A lysine on one helix of the target, a glycosyltransferase 2-like domain-containing protein from Alphaproteobacteria, stood out at this site: the starting nanobody's CDR2 met it with both aromatic and acidic side chains. Around it lay further basic residues and a hydrophobic patch. All structures and outcomes here came from computational prediction, and none was tested experimentally.

Target sequence: MLLSVIIPCFNEQKNIDKNIPLIMNYFKKIKIKYEIIIIDDYSNNKIKFSNKKIKILRNKKNYGKGYSIKRGIKNSKGDWILFSDSDMSVEIKQFQKFIKFTKKFDLICGSRGLKESVILKRQSFLREFLGKLFNYYLKILCLTTFQDTQCGFKLLNRSKFIKIVDKLSINGFGFDVDLLVLAKINNLNIIEIPIRWKNSENSKLVIFRDPAYMFFEVIIIFYKKLFNKY

Starting nanobody: QVQLVESGGGLVQAGASLRLSCAASGSLSEVDILLVGWYRQAPGKQRELVAAIFDADGEINYADSVKGRFTISRDRAKNMVYLQMNSLKPEDTAVYYCNFNYVYRGRTEQSWGQGTQVTVSS

This is the structural model for those sequences.
Amino acid sequence: MLLSVIIPCFNEQKNIDKNIPLIMNYFKKIKIKYEIIIIDDYSNNKIKFSNKKIKILRNKKNYGKGYSIKRGIKNSKGDWILFSDSDMSVEIKQFQKFIKFTKKFDLICGSRGLKESVILKRQSFLREFLGKLFNYYLKILCLTTFQDTQCGFKLLNRSKFIKIVDKLSINGFGFDVDLLVLAKINNLNIIEIPIRWKNSENSKLVIFRDPAYMFFEVIIIFYKKLFNKY
Amino acid sequence: QVQLVESGGGLVQAGASLRLSCAASGSLSEVDILLVGWYRQAPGKQRELVAAIFDADGEINYADSVKGRFTISRDRAKNMVYLQMNSLKPEDTAVYYCNFNYVYRGRTEQSWGQGTQVTVSS
Repeated sequence: MLLSVIIPCFNEQKNIDKNIPLIMNYFKKIKIKYEIIIIDDYSNNKIKFSNKKIKILRNKKNYGKGYSIKRGIKNSKGDWILFSDSDMSVEIKQFQKFIKFTKKFDLICGSRGLKESVILKRQSFLREFLGKLFNYYLKILCLTTFQDTQCGFKLLNRSKFIKIVDKLSINGFGFDVDLLVLAKINNLNIIEIPIRWKNSENSKLVIFRDPAYMFFEVIIIFYKKLFNKY
Repeated sequence: QVQLVESGGGLVQAGASLRLSCAASGSLSEVDILLVGWYRQAPGKQRELVAAIFDADGEINYADSVKGRFTISRDRAKNMVYLQMNSLKPEDTAVYYCNFNYVYRGRTEQSWGQGTQVTVSS
């Protein structure tokens, strides 16, 4: 089994320096063959990491997470593709929880079943509320029933997705919903499973701008579904 | 589907111990257990995680407020989940709920118990 780990990145050199060695050490320990593909989404300073297992692809401009992941999929060689955020809000060892589901499922999505809470952060309450509102919005539009579409830790069967990946068109944070709808329409087996998630002090959603863009992207996804553009 | 029944709650003095039990029953042969745990809800507060065990690798997670005082354990053969609560404080007063997260017929589902009251007096 060859695993391709896709890491979208924008201005995150410190996270790359800190966390790539942890990923490499983990997969060496469990004796899984792997490659790491870092997609540098036009960071102000080029992302650098020198190692023969690491491939860095720099976008020509800041296209967004969805574009970066799509590019990573198309440039991967693995049997399975794992998305992982560079900040390791989901530690790489959580991959162990996905392995048994590769026998029955084509897309295995992490769900933040456990959170480390920062009790005194008012932003966490507003973010939780907006997340619930977003999920309700997706259910009303009949797009998905998942509890957590936005977890950045997902495992997919490359051979199943490489043939349909060009149908993905959402470049921003709505990409996760685009992916789920694509998989469902193509009758792929999808599962959501709990993983451990750490709230990163440095990785915060812009409360009003990011949700607005995501709601707009969902309208585009709904249009794509309604008019059979998948 | 999975049915859950909690027991072991009660009124105790600060510093005392209690052991909560959660009995699981129902279509247990038809499910893949993912996560089992204990949550609590104090009056006027949101439900919060206390402790959980992941089925796949046995990883255990505790809320910071209970680390070192509470211990979660599981008897897979008897379909039981336990919460040993030592050195109880008045702030541990809450309704404690058992939760199972599992895959049933290709979908991830949860089951909750009815809750058991724990009251810690000073």

Residues are numbered sequentially along each chain, without an antibody numbering scheme. Every replacement was in the binder, and each candidate was compared with the baseline, the best design up to that point.

## Candidate 1: histidine in CDR2

The replacement p.Phe54His was expected to hurt badly. The original ring rested against the target's Lys97, Leu114, Pro194, Ile195 and Arg196, whereas the variant could not be placed reliably. Histidine is smaller and more polar, and probably filled this spot less well. The starting design stayed the baseline.

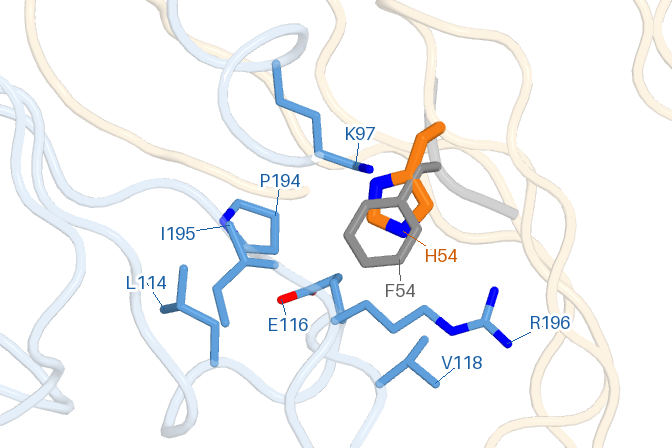
The p.Phe54His site, with the old side chain gray, the new one orange and target residues, including Lys97, Leu114 and Pro194, blue. Each close-up shows one of several predicted models, with close polar atoms joined by dashes; the description keeps to bonds found in a majority of the models.

## Candidate 2: across the CDRs

Together, p.Leu35Asp, p.Asn61Asp and p.Gly106Gln were expected to hurt severely and were dropped. Binder Leu35 had covered target Leu114 and Pro194, Asn61 had touched Leu114 and hydrogen-bonded to target Arg196, and Gly106 had only grazed the surface. No dependable complex emerged. Carboxylates beside a leucine could be costly to bury, but the replacements' effects could not be separated.

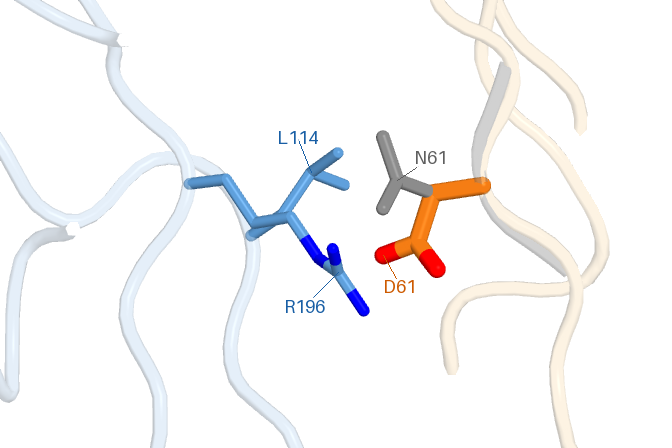
The p.Asn61Asp replacement overlaid on the baseline pose, beside target Leu114 and Arg196.

## Candidate 3: glutamate in CDR3

With p.Gln110Glu came another change expected to hurt greatly, so the baseline stood. Binder Gln110 had no consistent partner on the target, yet the variant's placement became uncertain. The contacts did not explain this.

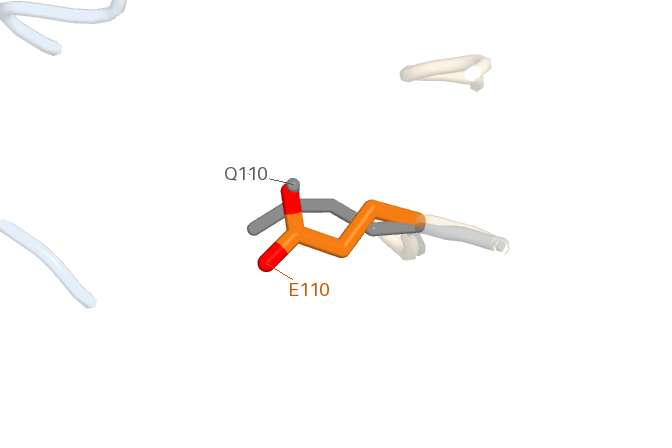
The p.Gln110Glu replacement overlaid on the baseline pose, with no target residue near enough to draw.

## Candidate 4: tyrosine in CDR2

The replacement p.Phe54Tyr was expected to hurt considerably and was discarded. It added only a hydroxyl to the ring lying against target Lys97 and Pro194, but left no convincing binding mode. That hydroxyl may have lacked room or a hydrogen-bonding partner.

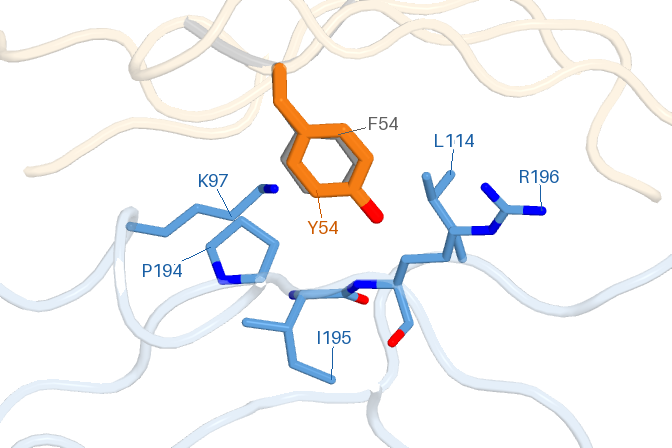
The p.Phe54Tyr site among target Lys97, Leu114, Pro194, Ile195 and Arg196.

## Candidate 5: tryptophan in CDR1

Introducing p.Asp32Trp was expected to hurt substantially, and aspartate stayed. Binder Asp32 had made no lasting contact, and the tryptophan variant had no trustworthy pose. A small acid had become a bulky aromatic, but no lost interaction accounted for the result.

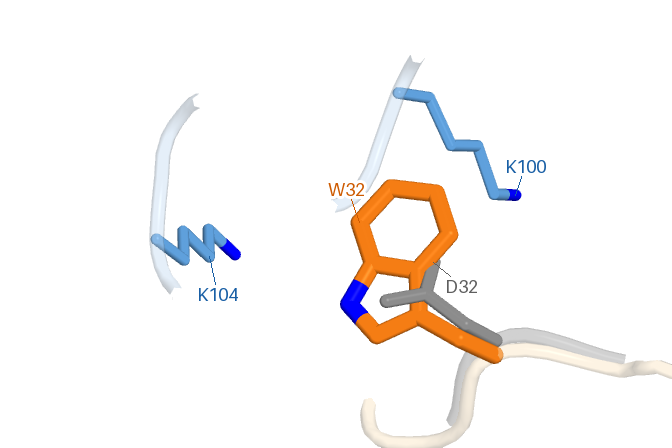
The p.Asp32Trp replacement superimposed on the baseline pose, near target Lys100 and Lys104.

## Candidate 6: CDR1 and CDR2

The combination of p.Leu34Gln, p.Asp57Ser and p.Asn61Asp was expected to hurt badly and was set aside. Binder Leu34 had nestled against target Phe101, Ile193 and Pro194, while Asp57 formed a salt bridge with target Lys97 and Asn61 hydrogen-bonded to Arg196. The variant could not be positioned with confidence. Losing either the hydrophobic side chain or the charge pair could have contributed, as could the new acid.

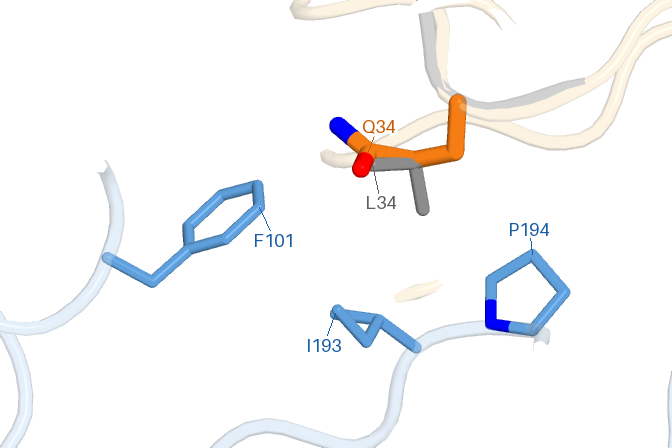
The p.Leu34Gln replacement overlaid on the baseline pose, against target Phe101, Ile193 and Pro194.

## Candidate 7: glutamine in CDR2

On its own, p.Glu59Gln was expected to hurt severely. Binder Glu59 had formed salt bridges with target Lys93, Lys97 and Arg196 and a hydrogen bond to Gln94, despite sitting near the target's acidic Glu91. Glutamine kept the shape without the charge, and no reliable complex remained. This suggested that attraction to the basic cluster outweighed the nearby repulsion. Glutamate was retained.

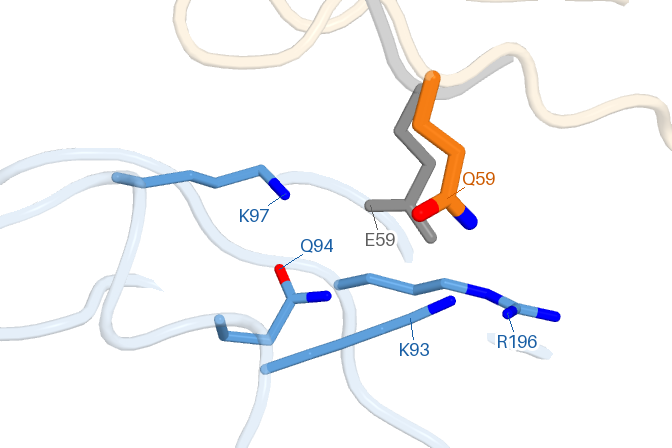
The p.Glu59Gln replacement superimposed on the baseline pose, with target Lys93, Gln94, Lys97 and Arg196.

## Candidate 8: tryptophan in CDR2

The replacement p.Phe54Trp was also expected to hurt greatly and was not kept. The packing against target Leu114 and Pro194 gave way to an uncertain pose. Smaller, hydroxylated and larger rings had now all fared poorly, suggesting that this arrangement was sensitive to both size and polarity.

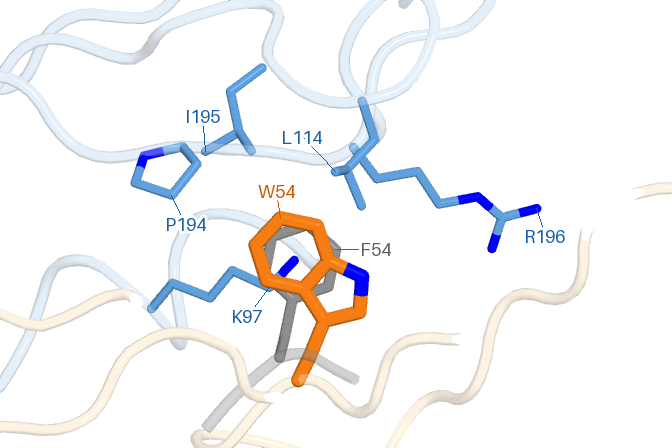
The p.Phe54Trp site with target Lys97, Leu114, Pro194, Ile195 and Arg196.

## Candidate 9: CDR2 and CDR3

Combining p.Glu59Phe, p.Asn101Asp and p.Val103Ala was expected to hurt a great deal, leaving the baseline unchanged. The binder gave up the charge of Glu59 and shortened Val103, which had leaned on target Phe101 and Ile191; its Asn101 had merely brushed Pro194. No credible pose resulted. Candidate 7 made the lost charge a plausible cause, though it was not isolated here.

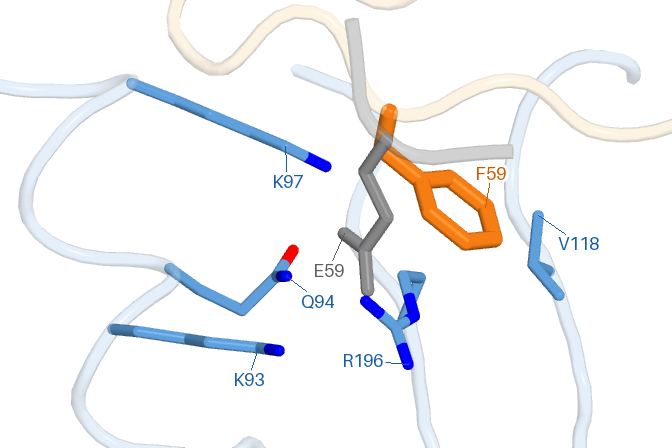
The p.Glu59Phe site beside target Lys93, Gln94, Lys97, Val118 and Arg196.

## Candidate 10: positions 54, 103 and 107

The set p.Phe54Tyr, p.Val103Leu and p.Arg107His was expected to hurt heavily and was dropped. Binder Val103 had sat against target Phe101 and Ile191, with Arg107 just reaching the latter. Placement was again unreliable, so these CDR3 changes evidently did not compensate for the tyrosine.

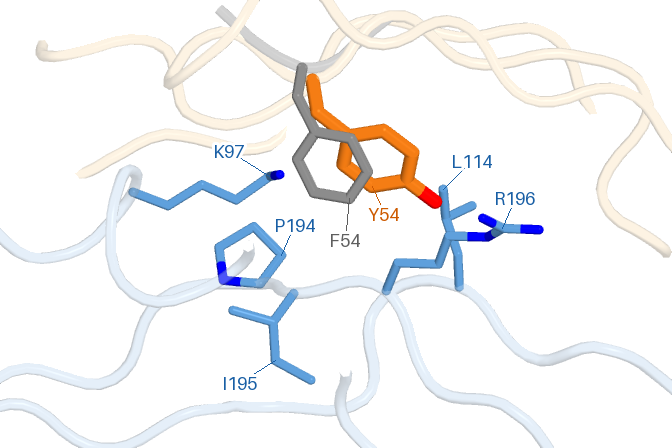
The p.Phe54Tyr replacement overlaid on the baseline pose, near target Lys97, Leu114 and Pro194.

## Candidate 11: positions 54, 101 and 106

Made together, p.Phe54His, p.Asn101Arg and p.Gly106Lys were expected to help, and this became the baseline. His54 lay against target Lys97 and Pro194 and hydrogen-bonded to the proline's backbone. Where asparagine had scarcely reached the target, binder Arg101 formed a salt bridge with Glu116. Lys106, like the glycine before it, made only glancing contact.

The nanobody also shifted. Its Asp32 paired with target Lys104, its Ile33 made a backbone hydrogen bond to Lys100, and its Leu35 moved from Leu114 to Glu116. Binder Leu49 left Leu114 too, and Leu34 left Pro194. Since histidine alone had fared so poorly, the CDR3 replacements probably supported a different, more polar arrangement that could accommodate it.

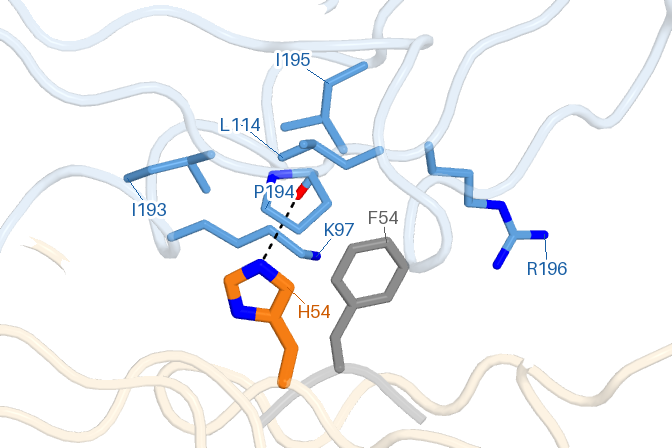
The p.Phe54His site with target Lys97, Leu114 and Ile193 through Arg196.

## Candidate 12: tyrosine in CDR3

On this baseline, p.Arg101Tyr was expected to hurt badly, so arginine stayed. Tyrosine traded the salt bridge for packing against target Leu114, Glu116 and Pro194. In the binder's framework, Tyr39 lost a hydrogen bond to Glu116, Arg47 lost a backbone hydrogen bond to target Lys115, and Leu49 came away from Glu116. New packing by binder Lys106 on Phe105 and Thr108 on Ile191 did not compensate. The charge pair probably anchored this side of the interface.

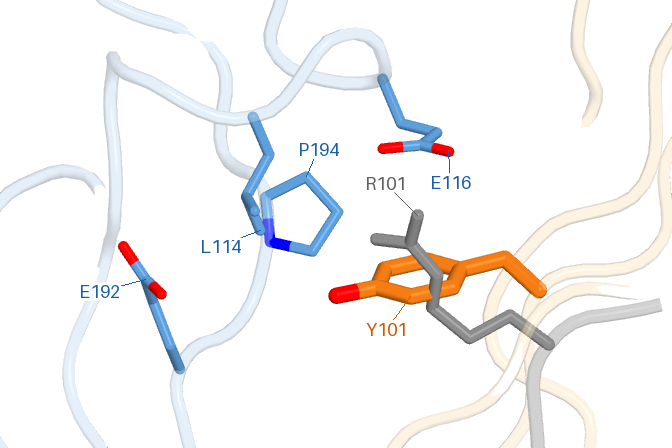
The p.Arg101Tyr site near target Leu114, Glu116, Glu192 and Pro194.

## Candidate 13: alanine in CDR1

The replacement p.Leu35Ala was expected to help and was carried forward. Alanine still touched target Glu116 but no longer reached Pro194. Binder His54 exchanged its hydrogen bond to the Pro194 backbone for bonds to Lys97 and the Glu116 backbone. Binder Tyr39 settled against Lys115, while the Arg47 and Leu49 contacts disappeared. Having already left target Leu114, the leucine may have become surplus bulk beside a charged residue.

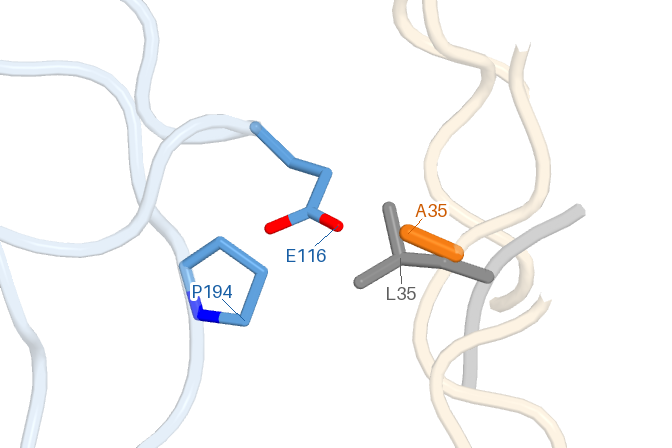
The p.Leu35Ala site next to target Glu116 and Pro194.

## Candidate 14: position 57

The change p.Asp57Tyr was expected to hurt severely and was discarded. In CDR2, Asp57 had lain along target Lys97 and formed a salt bridge with it; with tyrosine, no dependable pose was found. The lost charge, the added bulk or both could have been responsible.

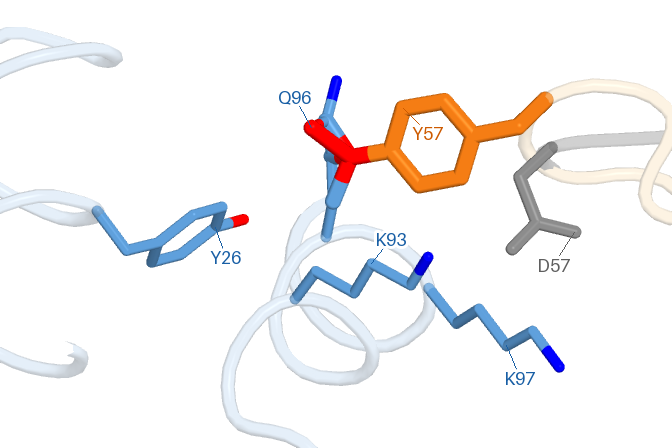
The p.Asp57Tyr site with target Tyr26, Lys93, Gln96 and Lys97.

## Candidate 15: aspartate in CDR2

Shortening an acid through p.Glu59Asp was expected to help, giving a new baseline. Aspartate kept the salt bridges to target Lys97 and Arg196, gave up Val118, and gained packing against Lys97 and a hydrogen bond to Gln94. Elsewhere, binder Asp32 and Val103 met target Phe101, Ala56 made a backbone hydrogen bond to Gln96, and Asn61 left Val118. Unlike the earlier glutamine and phenylalanine, aspartate preserved the charge, and its shorter reach may have let CDR2 sit closer.

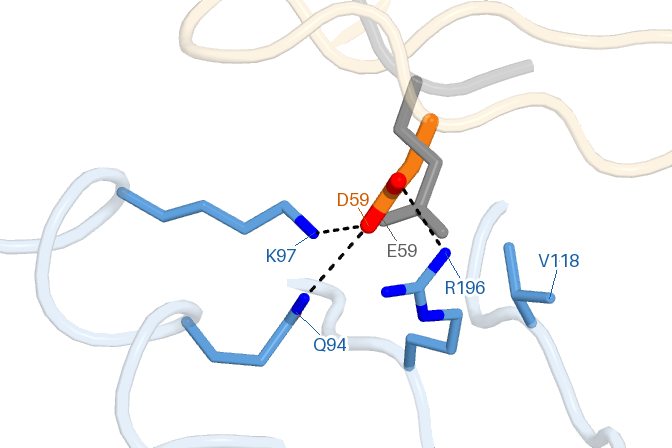
The p.Glu59Asp site among target Gln94, Lys97, Val118 and Arg196.

## The design and its target

Candidate 15 was the best overall. Its replacements, p.Leu35Ala, p.Phe54His, p.Glu59Asp, p.Asn101Arg and p.Gly106Lys, were together expected to help greatly relative to the start, and its interface was predicted with confidence.

Final sequence: QVQLVESGGGLVQAGASLRLSCAASGSLSEVDILAVGWYRQAPGKQRELVAAIHDADGDINYADSVKGRFTISRDRAKNMVYLQMNSLKPEDTAVYYCNFRYVYRKRTEQSWGQGTQVTVSS

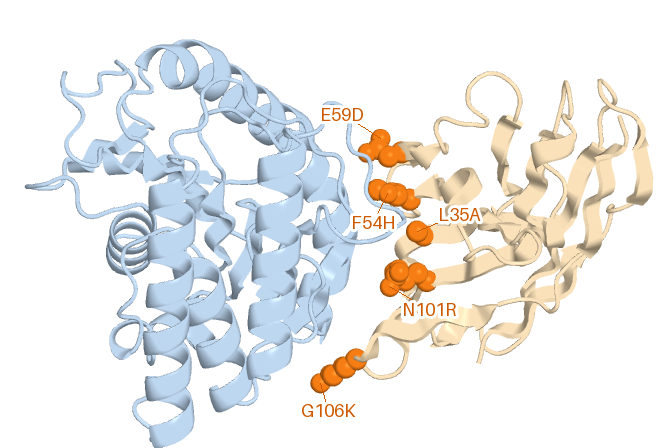
The whole final complex, with the target pale blue, the binder pale orange and side chains that differ from the start as orange spheres.

The predictions favored a binder that matched the target's charges. That meant acids at binder positions 57 and 59 facing Lys97, preferably aspartate at 59, which also reached Arg196, and arginine at binder position 101 facing Glu116. Binder Asp32 and Asp55 extended the pattern to target Lys104 and Lys100. In this pose, histidine suited position 54 and a small side chain suited 35, while hydrophobic Leu34 and Val103 covered the patch around target Phe101.

The predictions disfavored neutral replacements for the charges at binder positions 57, 59 and 101, tryptophan at 32, glutamate at 110, and tyrosine or tryptophan at 54. Even histidine at 54 was favored only in the company of the basic CDR3 replacements.